# Nanobody variants against a DUF1885 domain-containing protein

The target is a DUF1885 domain-containing protein.

Target sequence: MQHAFIKLVSKSKKQSVSLDDIKEFFQYYKTITSQTGTQIHYAYADFAFPYEIVDTSDSTLELKSNHERYNCIYVGVDSENDQTFIQISLPSTATFGDKGKANEFFRFLAKKLEGELQLFNGRTMYFYKR

Starting nanobody (VHH), numbered sequentially along the chain: EVQLVESGGGLVQPGGSLTLSCAASGSTSSIYTMAWYRQAPGKKRELVAGIKRNGSTNYMDSVKGRFTISRDNAKNSVYLQMNSLRAEDTAVYYCAASEWRHLPIEELIDYWGQGTLVTVSS

Predicted structure:
Amino acid sequence: MQHAFIKLVSKSKKQSVSLDDIKEFFQYYKTITSQTGTQIHYAYADFAFPYEIVDTSDSTLELKSNHERYNCIYVGVDSENDQTFIQISLPSTATFGDKGKANEFFRFLAKKLEGELQLFNGRTMYFYKR
Amino acid sequence: EVQLVESGGGLVQPGGSLTLSCAASGSTSSIYTMAWYRQAPGKKRELVAGIKRNGSTNYMDSVKGRFTISRDNAKNSVYLQMNSLRAEDTAVYYCAASEWRHLPIEELIDYWGQGTLVTVSS
């Protein structure tokens, strides 16, 4: 089981986000990577965002795939002590493909939000000006 | 890593009460959600109750009003108070813990206890 987090801090672009904001991010990501893939390589466009977005609760969603290289990723938004956390989690059934995509999505999202990214390996990246 | 040790299982008559305890040790600061699952012979393991670090709880429908989950964050422990016990509550009860910050999803449980048997019988 593997978990990665984006923490929104006072220096971040936003100090809070909703689950709907996260869905909009994935829809945006799908759009921009599909346009890039179409310009470069058709098959590449099909796998840039190989998931369907499925709501599982008020604070969580599942990225589910029928493609042989992928299975699923879970994403959640939570707040604790006035801090917003975005969590991405790989279930035991997740593939190496899912891990690669989760890393891509979270790096892009953390950069967009100017947040603090804790990677699956425990390393931290800072996307806000310190 | 994290180890979970359950206690409090046993034999009880229908209508009786029992309290299950689970103590977490090791790298417990990473745990956000704790839960109780149960498995009766020949059946799938099922969520009984979950509790987040902030105290928010959830229960399966058949135990609402009879079972109460609670946690002591200072002791890294979770409890299940089981009242008005029925024969259908007979199962092995498993403590579960996860770094997942939301309602328990079995596929995201990071740590499992070894289980404690609860038998509800005359």

All structures and binding outcomes here are computed, and none is a measurement.

## CDR3 and the target's strands and loops

The first variant carries E107D. Binder Glu107, in CDR3, only grazes target Met1, Pro91 and Ser92. E107D improves predicted binding, and the variant becomes the incumbent, the design on which further edits are made.

Asp107 brushes the same residues and also target Tyr74. The shorter side chain may hold its negative charge in a better place at the edge of the interface, but such faint contacts do not really explain the gain.

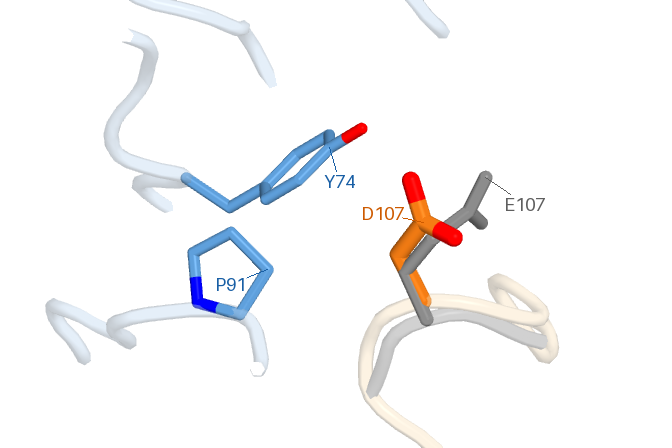
E107D beside target Tyr74 and Pro91, with the old side chain in gray, the new one in orange and target residues in blue. In every panel, a dashed line is a polar contact in that particular model; only those that persist from model to model count as bonds in the text.

The next edit is R101Y. Binder Arg101 lies against target Phe5 and Gln87, forms salt bridges with Asp78 and Glu80, and makes a backbone hydrogen bond to Gln87. Under R101Y, the modelled affinity moves sharply downward, and the incumbent stays.

The variant has no reliable bound structure from which to read contacts. Tyrosine cannot form the salt bridges, and its rigid ring may fit poorly where a flexible chain lay.

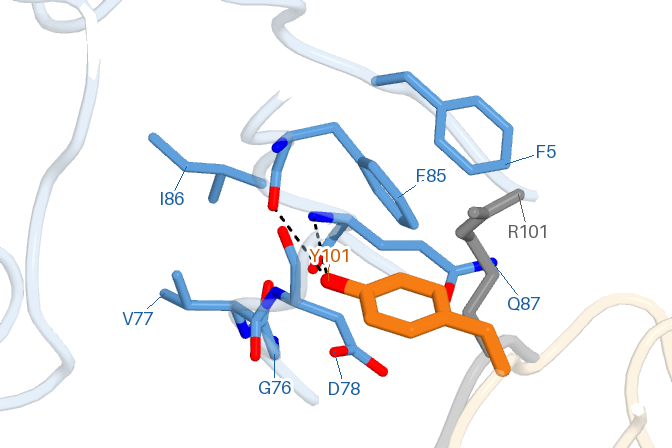
R101Y with target Phe5, Asp78, Phe85 and Gln87.

W100M replaces binder Trp100, whose indole spreads over target Thr60, Tyr74, Val75, Gln87 and Ser89. For the W100M variant, the predicted affinity declines steeply, so tryptophan is kept.

The binder can no longer be placed on the target with confidence. Methionine is hydrophobic but narrow and flexible, and it probably cannot cover this stretch of strands as a broad, flat ring does.

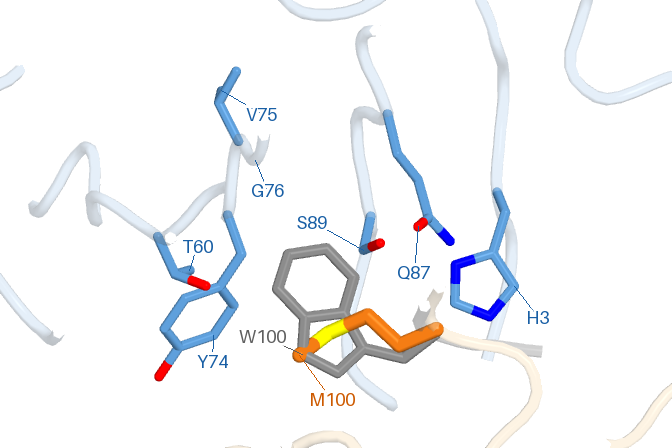
W100M among target Thr60, Tyr74, Val75, Gln87 and Ser89.

H102E changes binder His102, which hydrogen-bonds to target Ser59 and rests on Thr60, Gly76, Val77 and Asp78. Introducing H102E greatly lowers the computed affinity for the target, and the edit is dropped.

No dependable complex emerges. A plausible cause is repulsion between the new carboxylate and target Asp78.

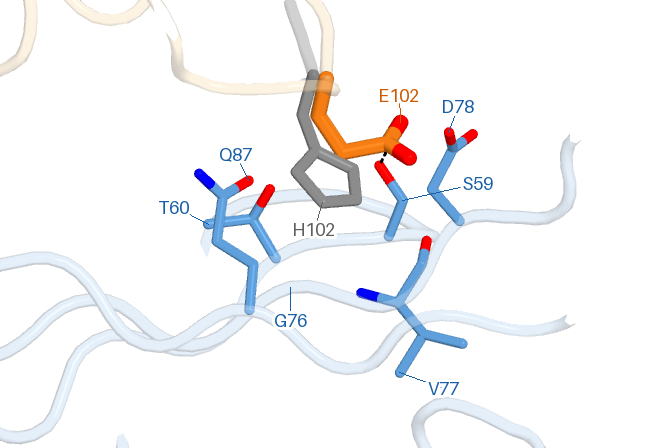
H102E near target Ser59, Thr60, Gly76, Val77 and Asp78.

R101K exchanges one positive side chain for another, where binder Arg101 pairs with target Asp78 and Glu80 and touches Phe5 and Gln87. Predicted binding after R101K deteriorates severely, and the incumbent is unchanged.

The bound arrangement is uncertain here too. Positive charge alone appears insufficient in this loop, perhaps because lysine lacks the reach and the flat hydrogen-bonding head of arginine.

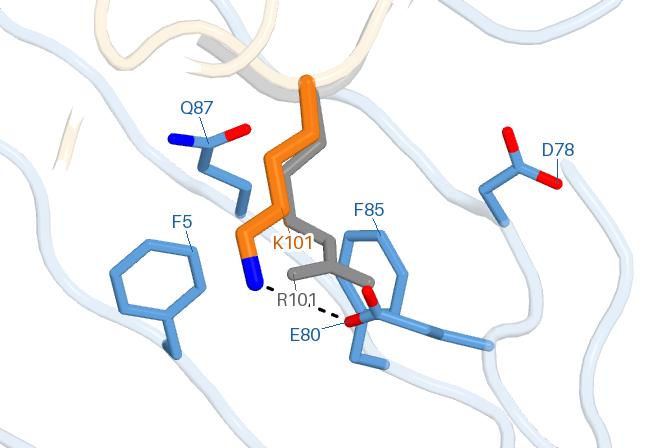
R101K with target Phe5, Asp78, Glu80, Phe85 and Gln87.

I105W enlarges binder Ile105, which sits against the ring of target Tyr74. The edit greatly weakens predicted binding and is not carried forward.

Trp105 finds no lasting contact with the target. Binder Arg101 also shifts its packing from target Phe5 and Gln87 to Asp78 and Phe85. The indole is probably too large for the spot beside Tyr74, and accommodating it may disturb the rest of the loop.

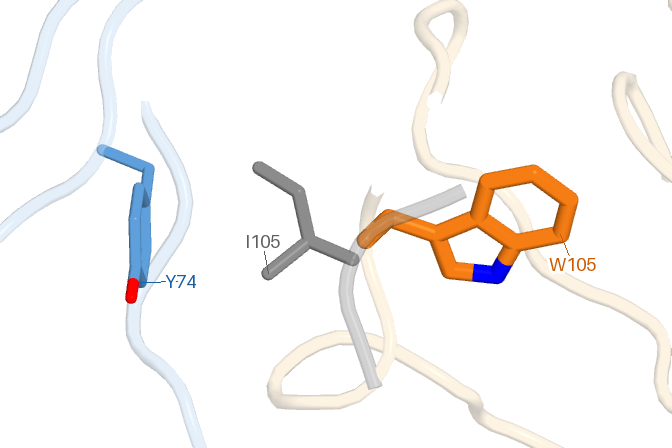
I105W beside target Tyr74.

H102G removes the side chain of binder His102, which bonds to target Ser59 and covers Thr60, Gly76, Val77 and Asp78. Under H102G, the predicted affinity moves upward. The incumbent now carries E107D and H102G.

Gly102 has no persistent target contact, but its neighbours gain some: binder Trp100 reaches target Gly76, and binder Arg101 settles against target Asp78 and Phe85. Less bulk, or glycine's freer backbone, likely lets the loop seat better on the strands. Glutamate offers neither, which fits the H102E result.

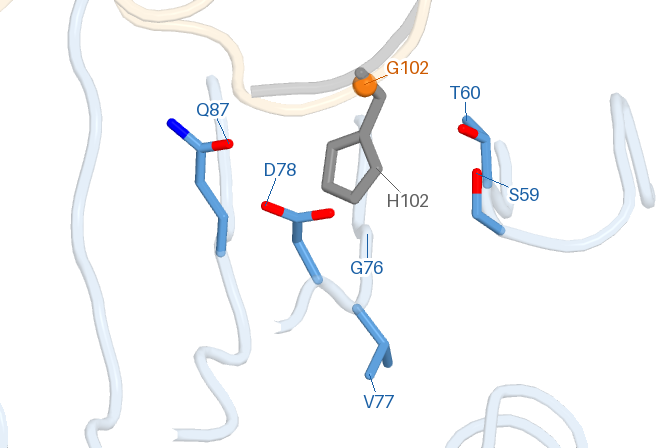
H102G near target Ser59, Thr60, Gly76, Val77 and Asp78.

R101S shortens binder Arg101, which now lies against target Asp78, Phe85 and Gln87 and retains its salt bridges to Asp78 and Glu80. For the R101S variant, the modelled affinity improves, and the edit joins E107D and H102G in the incumbent.

Ser101 keeps the contact with target Phe85 and the backbone hydrogen bond to Gln87, and adds a side-chain hydrogen bond to Gln87. Binder Tyr32, in CDR1, now meets target Phe5 and Phe85. Serine seems to make room for this aromatic packing, which together with the new bond may outweigh the lost salt bridges. Tyrosine and lysine would free less room, though both were tried with His102 present, so the comparison is imperfect.

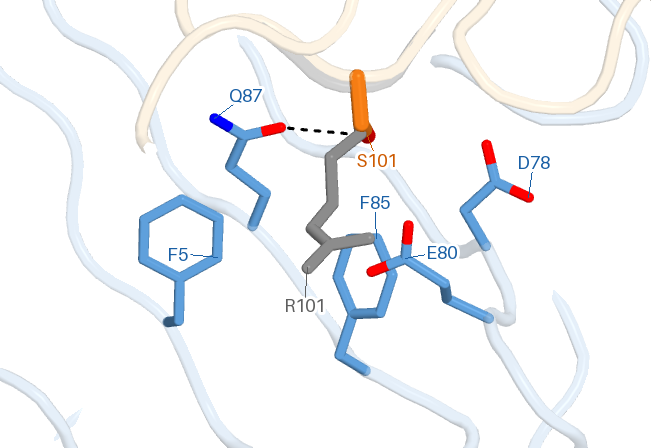
R101S with target Phe5, Asp78, Glu80, Phe85 and Gln87.

G102H puts histidine back, this time next to Ser101, in place of a glycine with no regular target contact. Introducing G102H lowers the expected affinity by a wide margin, so glycine stays.

His102 hydrogen-bonds to target Ser59 and the backbone of Val77, and lies on Thr60, Gly76 and Val77. These contacts look favorable and do not explain the loss. Histidine may strain the loop, since glycine outranks it with either arginine or serine at position 101.

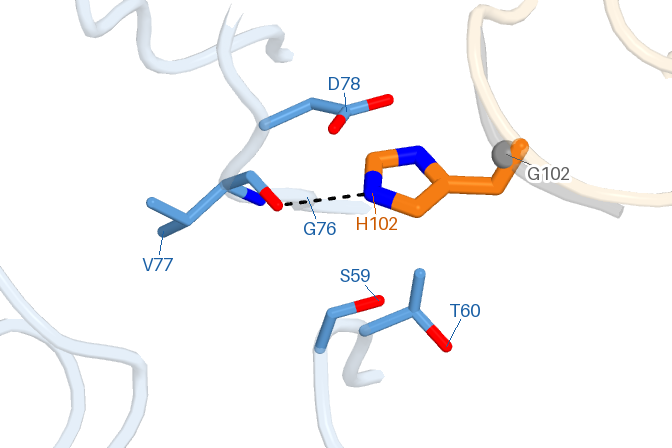
G102H near target Ser59, Thr60, Gly76, Val77 and Asp78.

## CDR2 and target Glu80

R53A trims binder Arg53, which forms a salt bridge with target Glu80. Computed binding after R53A deteriorates sharply, and arginine is retained.

The variant yields no trustworthy complex. With Arg101 gone, the binder may depend on Arg53 to answer the negative charge of Glu80, which alanine can neither reach nor balance.

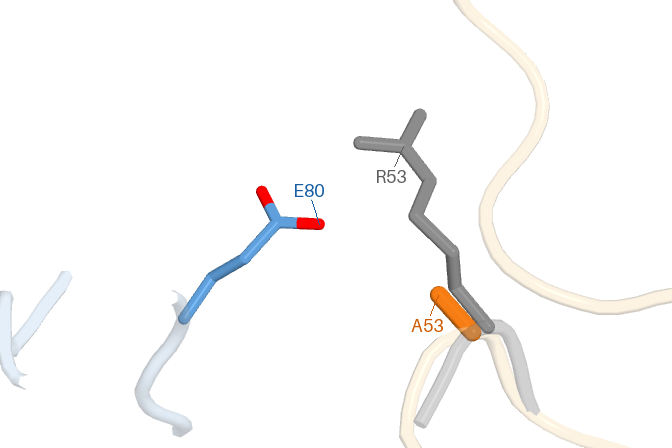
R53A, laid onto the incumbent's pose, with target Glu80.

## CDR3 near target Tyr74 and His3

I105E puts an acid in place of binder Ile105, the hydrophobic partner of target Tyr74. I105E strongly weakens modelled binding and is set aside.

Glu105 still lies against Tyr74, and binder Asp107 gains a hydrogen bond to that tyrosine, so the contacts alone do not account for the drop. Partly burying a charge against the ring is probably costly. Taken with I105W, this suggests a site that suits a nonpolar side chain of moderate size.

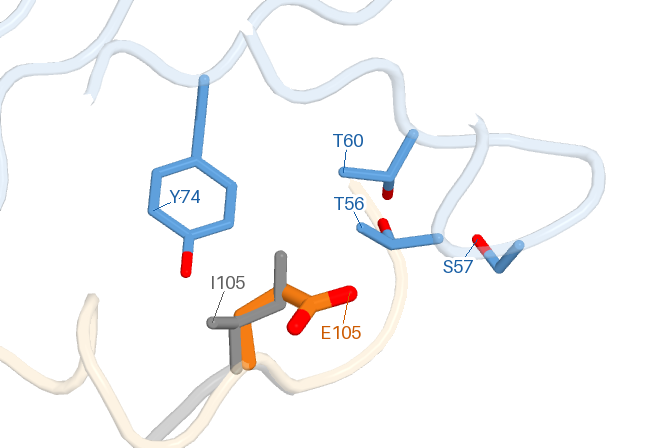
I105E with target Thr56, Ser57, Thr60 and Tyr74.

E99H alters binder Glu99, which leans on target His3 and makes a backbone hydrogen bond to Gln87. Under E99H, the predicted affinity does not move appreciably, and the incumbent keeps glutamate.

His99 reproduces these interactions. The negative charge therefore seems dispensable, as is reasonable where the hydrogen bond comes from the main chain.

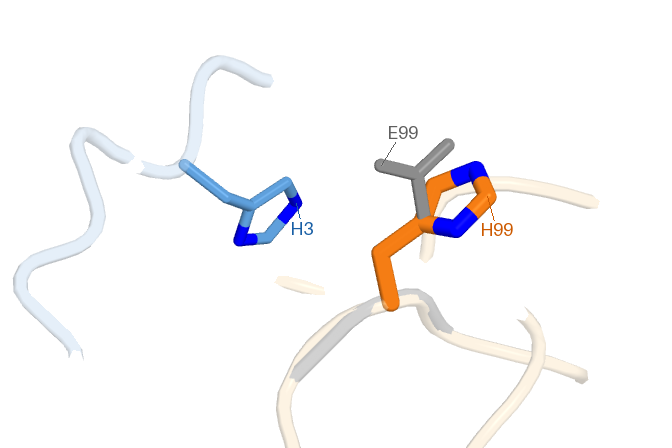
E99H beside target His3.

D107G strips the side chain from binder Asp107, which skims target Met1, Tyr74, Pro91 and Ser92. For the D107G variant, the computed affinity declines steeply, and aspartate remains.

Gly107 still lightly touches Met1, Pro91 and Ser92 but no longer Tyr74, and binder Tyr32 loses its contact with target Phe85. Aspartate outranks both glutamate and glycine with very little direct contact, so its role may be to hold CDR3 in a useful shape.

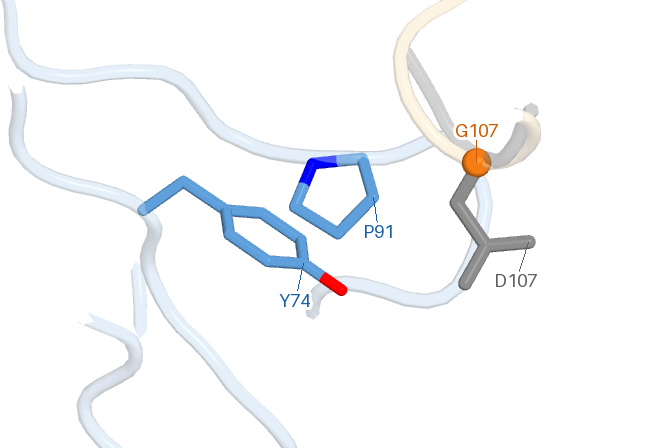
D107G beside target Tyr74 and Pro91.

E99D shortens binder Glu99 by a methylene, at the position that contacts target His3 and bonds through its backbone to Gln87. Introducing E99D greatly lowers the predicted affinity, and the edit is rejected.

No binding mode is predicted with confidence. Because histidine is tolerated and aspartate keeps the original charge, geometry is the likelier cause. A carboxylate so near the main chain may reach His3 poorly or distort the backbone that bonds to Gln87.

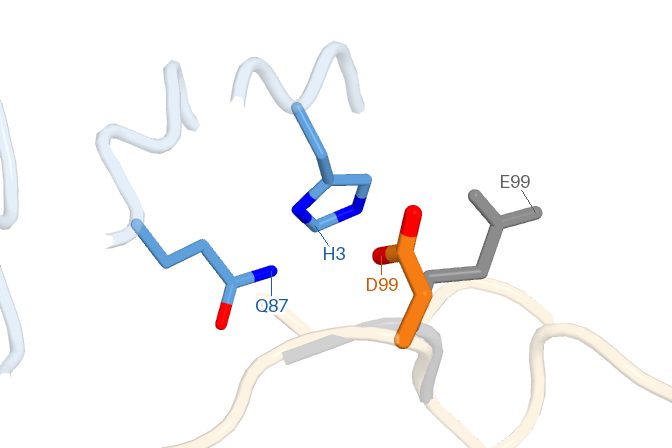
E99D, laid onto the incumbent's pose, with target His3 and Gln87.

## CDR1 and CDR3 at the target's N-terminal strand

Y32N replaces binder Tyr32, whose ring lies against target Phe5 and Phe85. Modelled binding after Y32N deteriorates severely, so tyrosine is kept.

Asn32 makes no sustained target contact, and the salt bridge from binder Arg53 to target Glu80 disappears as well. A short amide is a poor match for phenylalanine rings, and losing the aromatic contact probably loosens the adjoining part of the interface.

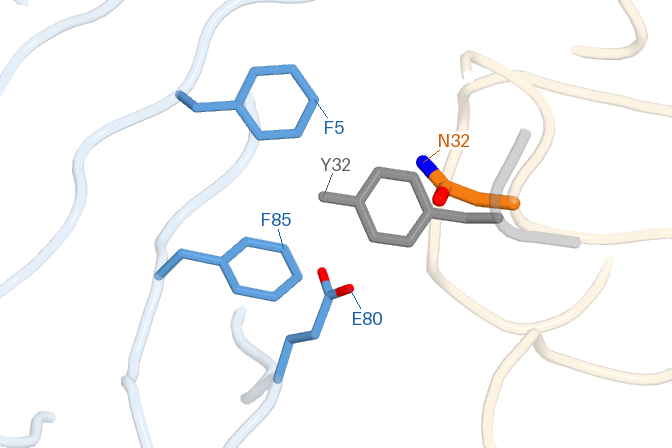
Y32N with target Phe5, Glu80 and Phe85.

D110M changes binder Asp110, which touches target Met1 and hydrogen-bonds to His3. D110M weakens predicted binding, and the incumbent stands.

Met110 keeps the Met1 contact, and binder Leu108 now also reaches that residue, but the bond to His3 is gone. The added nonpolar packing apparently does not repay the loss of that polar interaction.

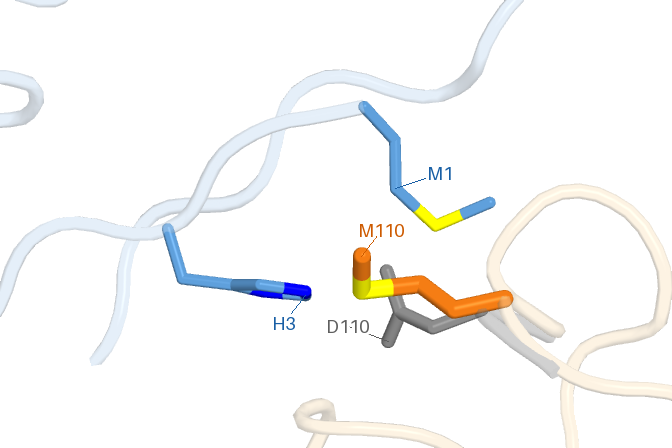
D110M beside target Met1 and His3.

E99Q turns binder Glu99 into its amide, where it rests on target His3 and makes the backbone bond to Gln87. Under E99Q, the expected affinity stays about level, and the incumbent is retained.

Gln99 makes the same contacts. This supports the inference that position 99 needs more reach than aspartate offers and is largely indifferent to losing its charge.

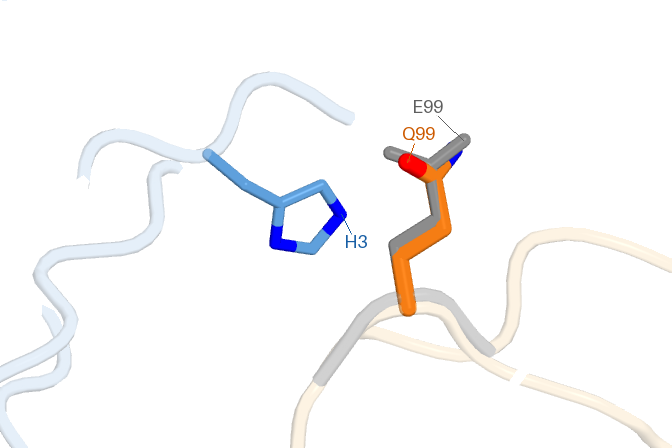
E99Q beside target His3.

## The whole interface

The best design carries R101S, H102G and E107D. Its predicted binding is far better than that of the starting nanobody, and its interface is modelled with confidence.

Final sequence: EVQLVESGGGLVQPGGSLTLSCAASGSTSSIYTMAWYRQAPGKKRELVAGIKRNGSTNYMDSVKGRFTISRDNAKNSVYLQMNSLRAEDTAVYYCAASEWSGLPIEDLIDYWGQGTLVTVSS

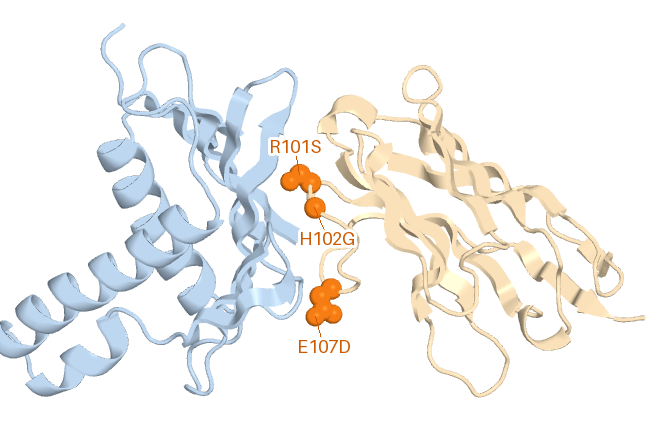
The final complex, with the target in pale blue, the binder in pale orange and the side chains that differ from the start as orange spheres.

The predictions favor a binder that lays aromatic and aliphatic side chains across the target's strands. Binder Trp100 supplies a broad ring over target Thr60, Tyr74, Val75, Gly76, Gln87 and Ser89, and binder Tyr32 covers target Phe5 and Phe85. A medium-sized hydrophobic residue at binder position 105 suits target Tyr74. Binder Leu108, which no variant tests, also lies against target Tyr74, Ser89 and Pro91.

Around this core, the predictions favor matched polar partners. Binder Arg53 pairs with target Glu80, the untested binder Lys52 with target Asp78, and binder Asp110 with target His3. The backbones of binder residues 99 and 101 hydrogen-bond to target Gln87, and glutamate, glutamine and histidine serve about equally at 99. The loop fares best with a small hydrogen-bonding serine at 101, glycine at 102 and aspartate at 107.

The predictions disfavor removing the rings at binder positions 32 and 100, the arginine at 53 or the hydrogen-bonding group at 110. They also argue against aspartate at 99, tyrosine or lysine at 101 (at least beside His102), histidine or glutamate at 102, a very large or acidic residue at 105, and glycine at 107.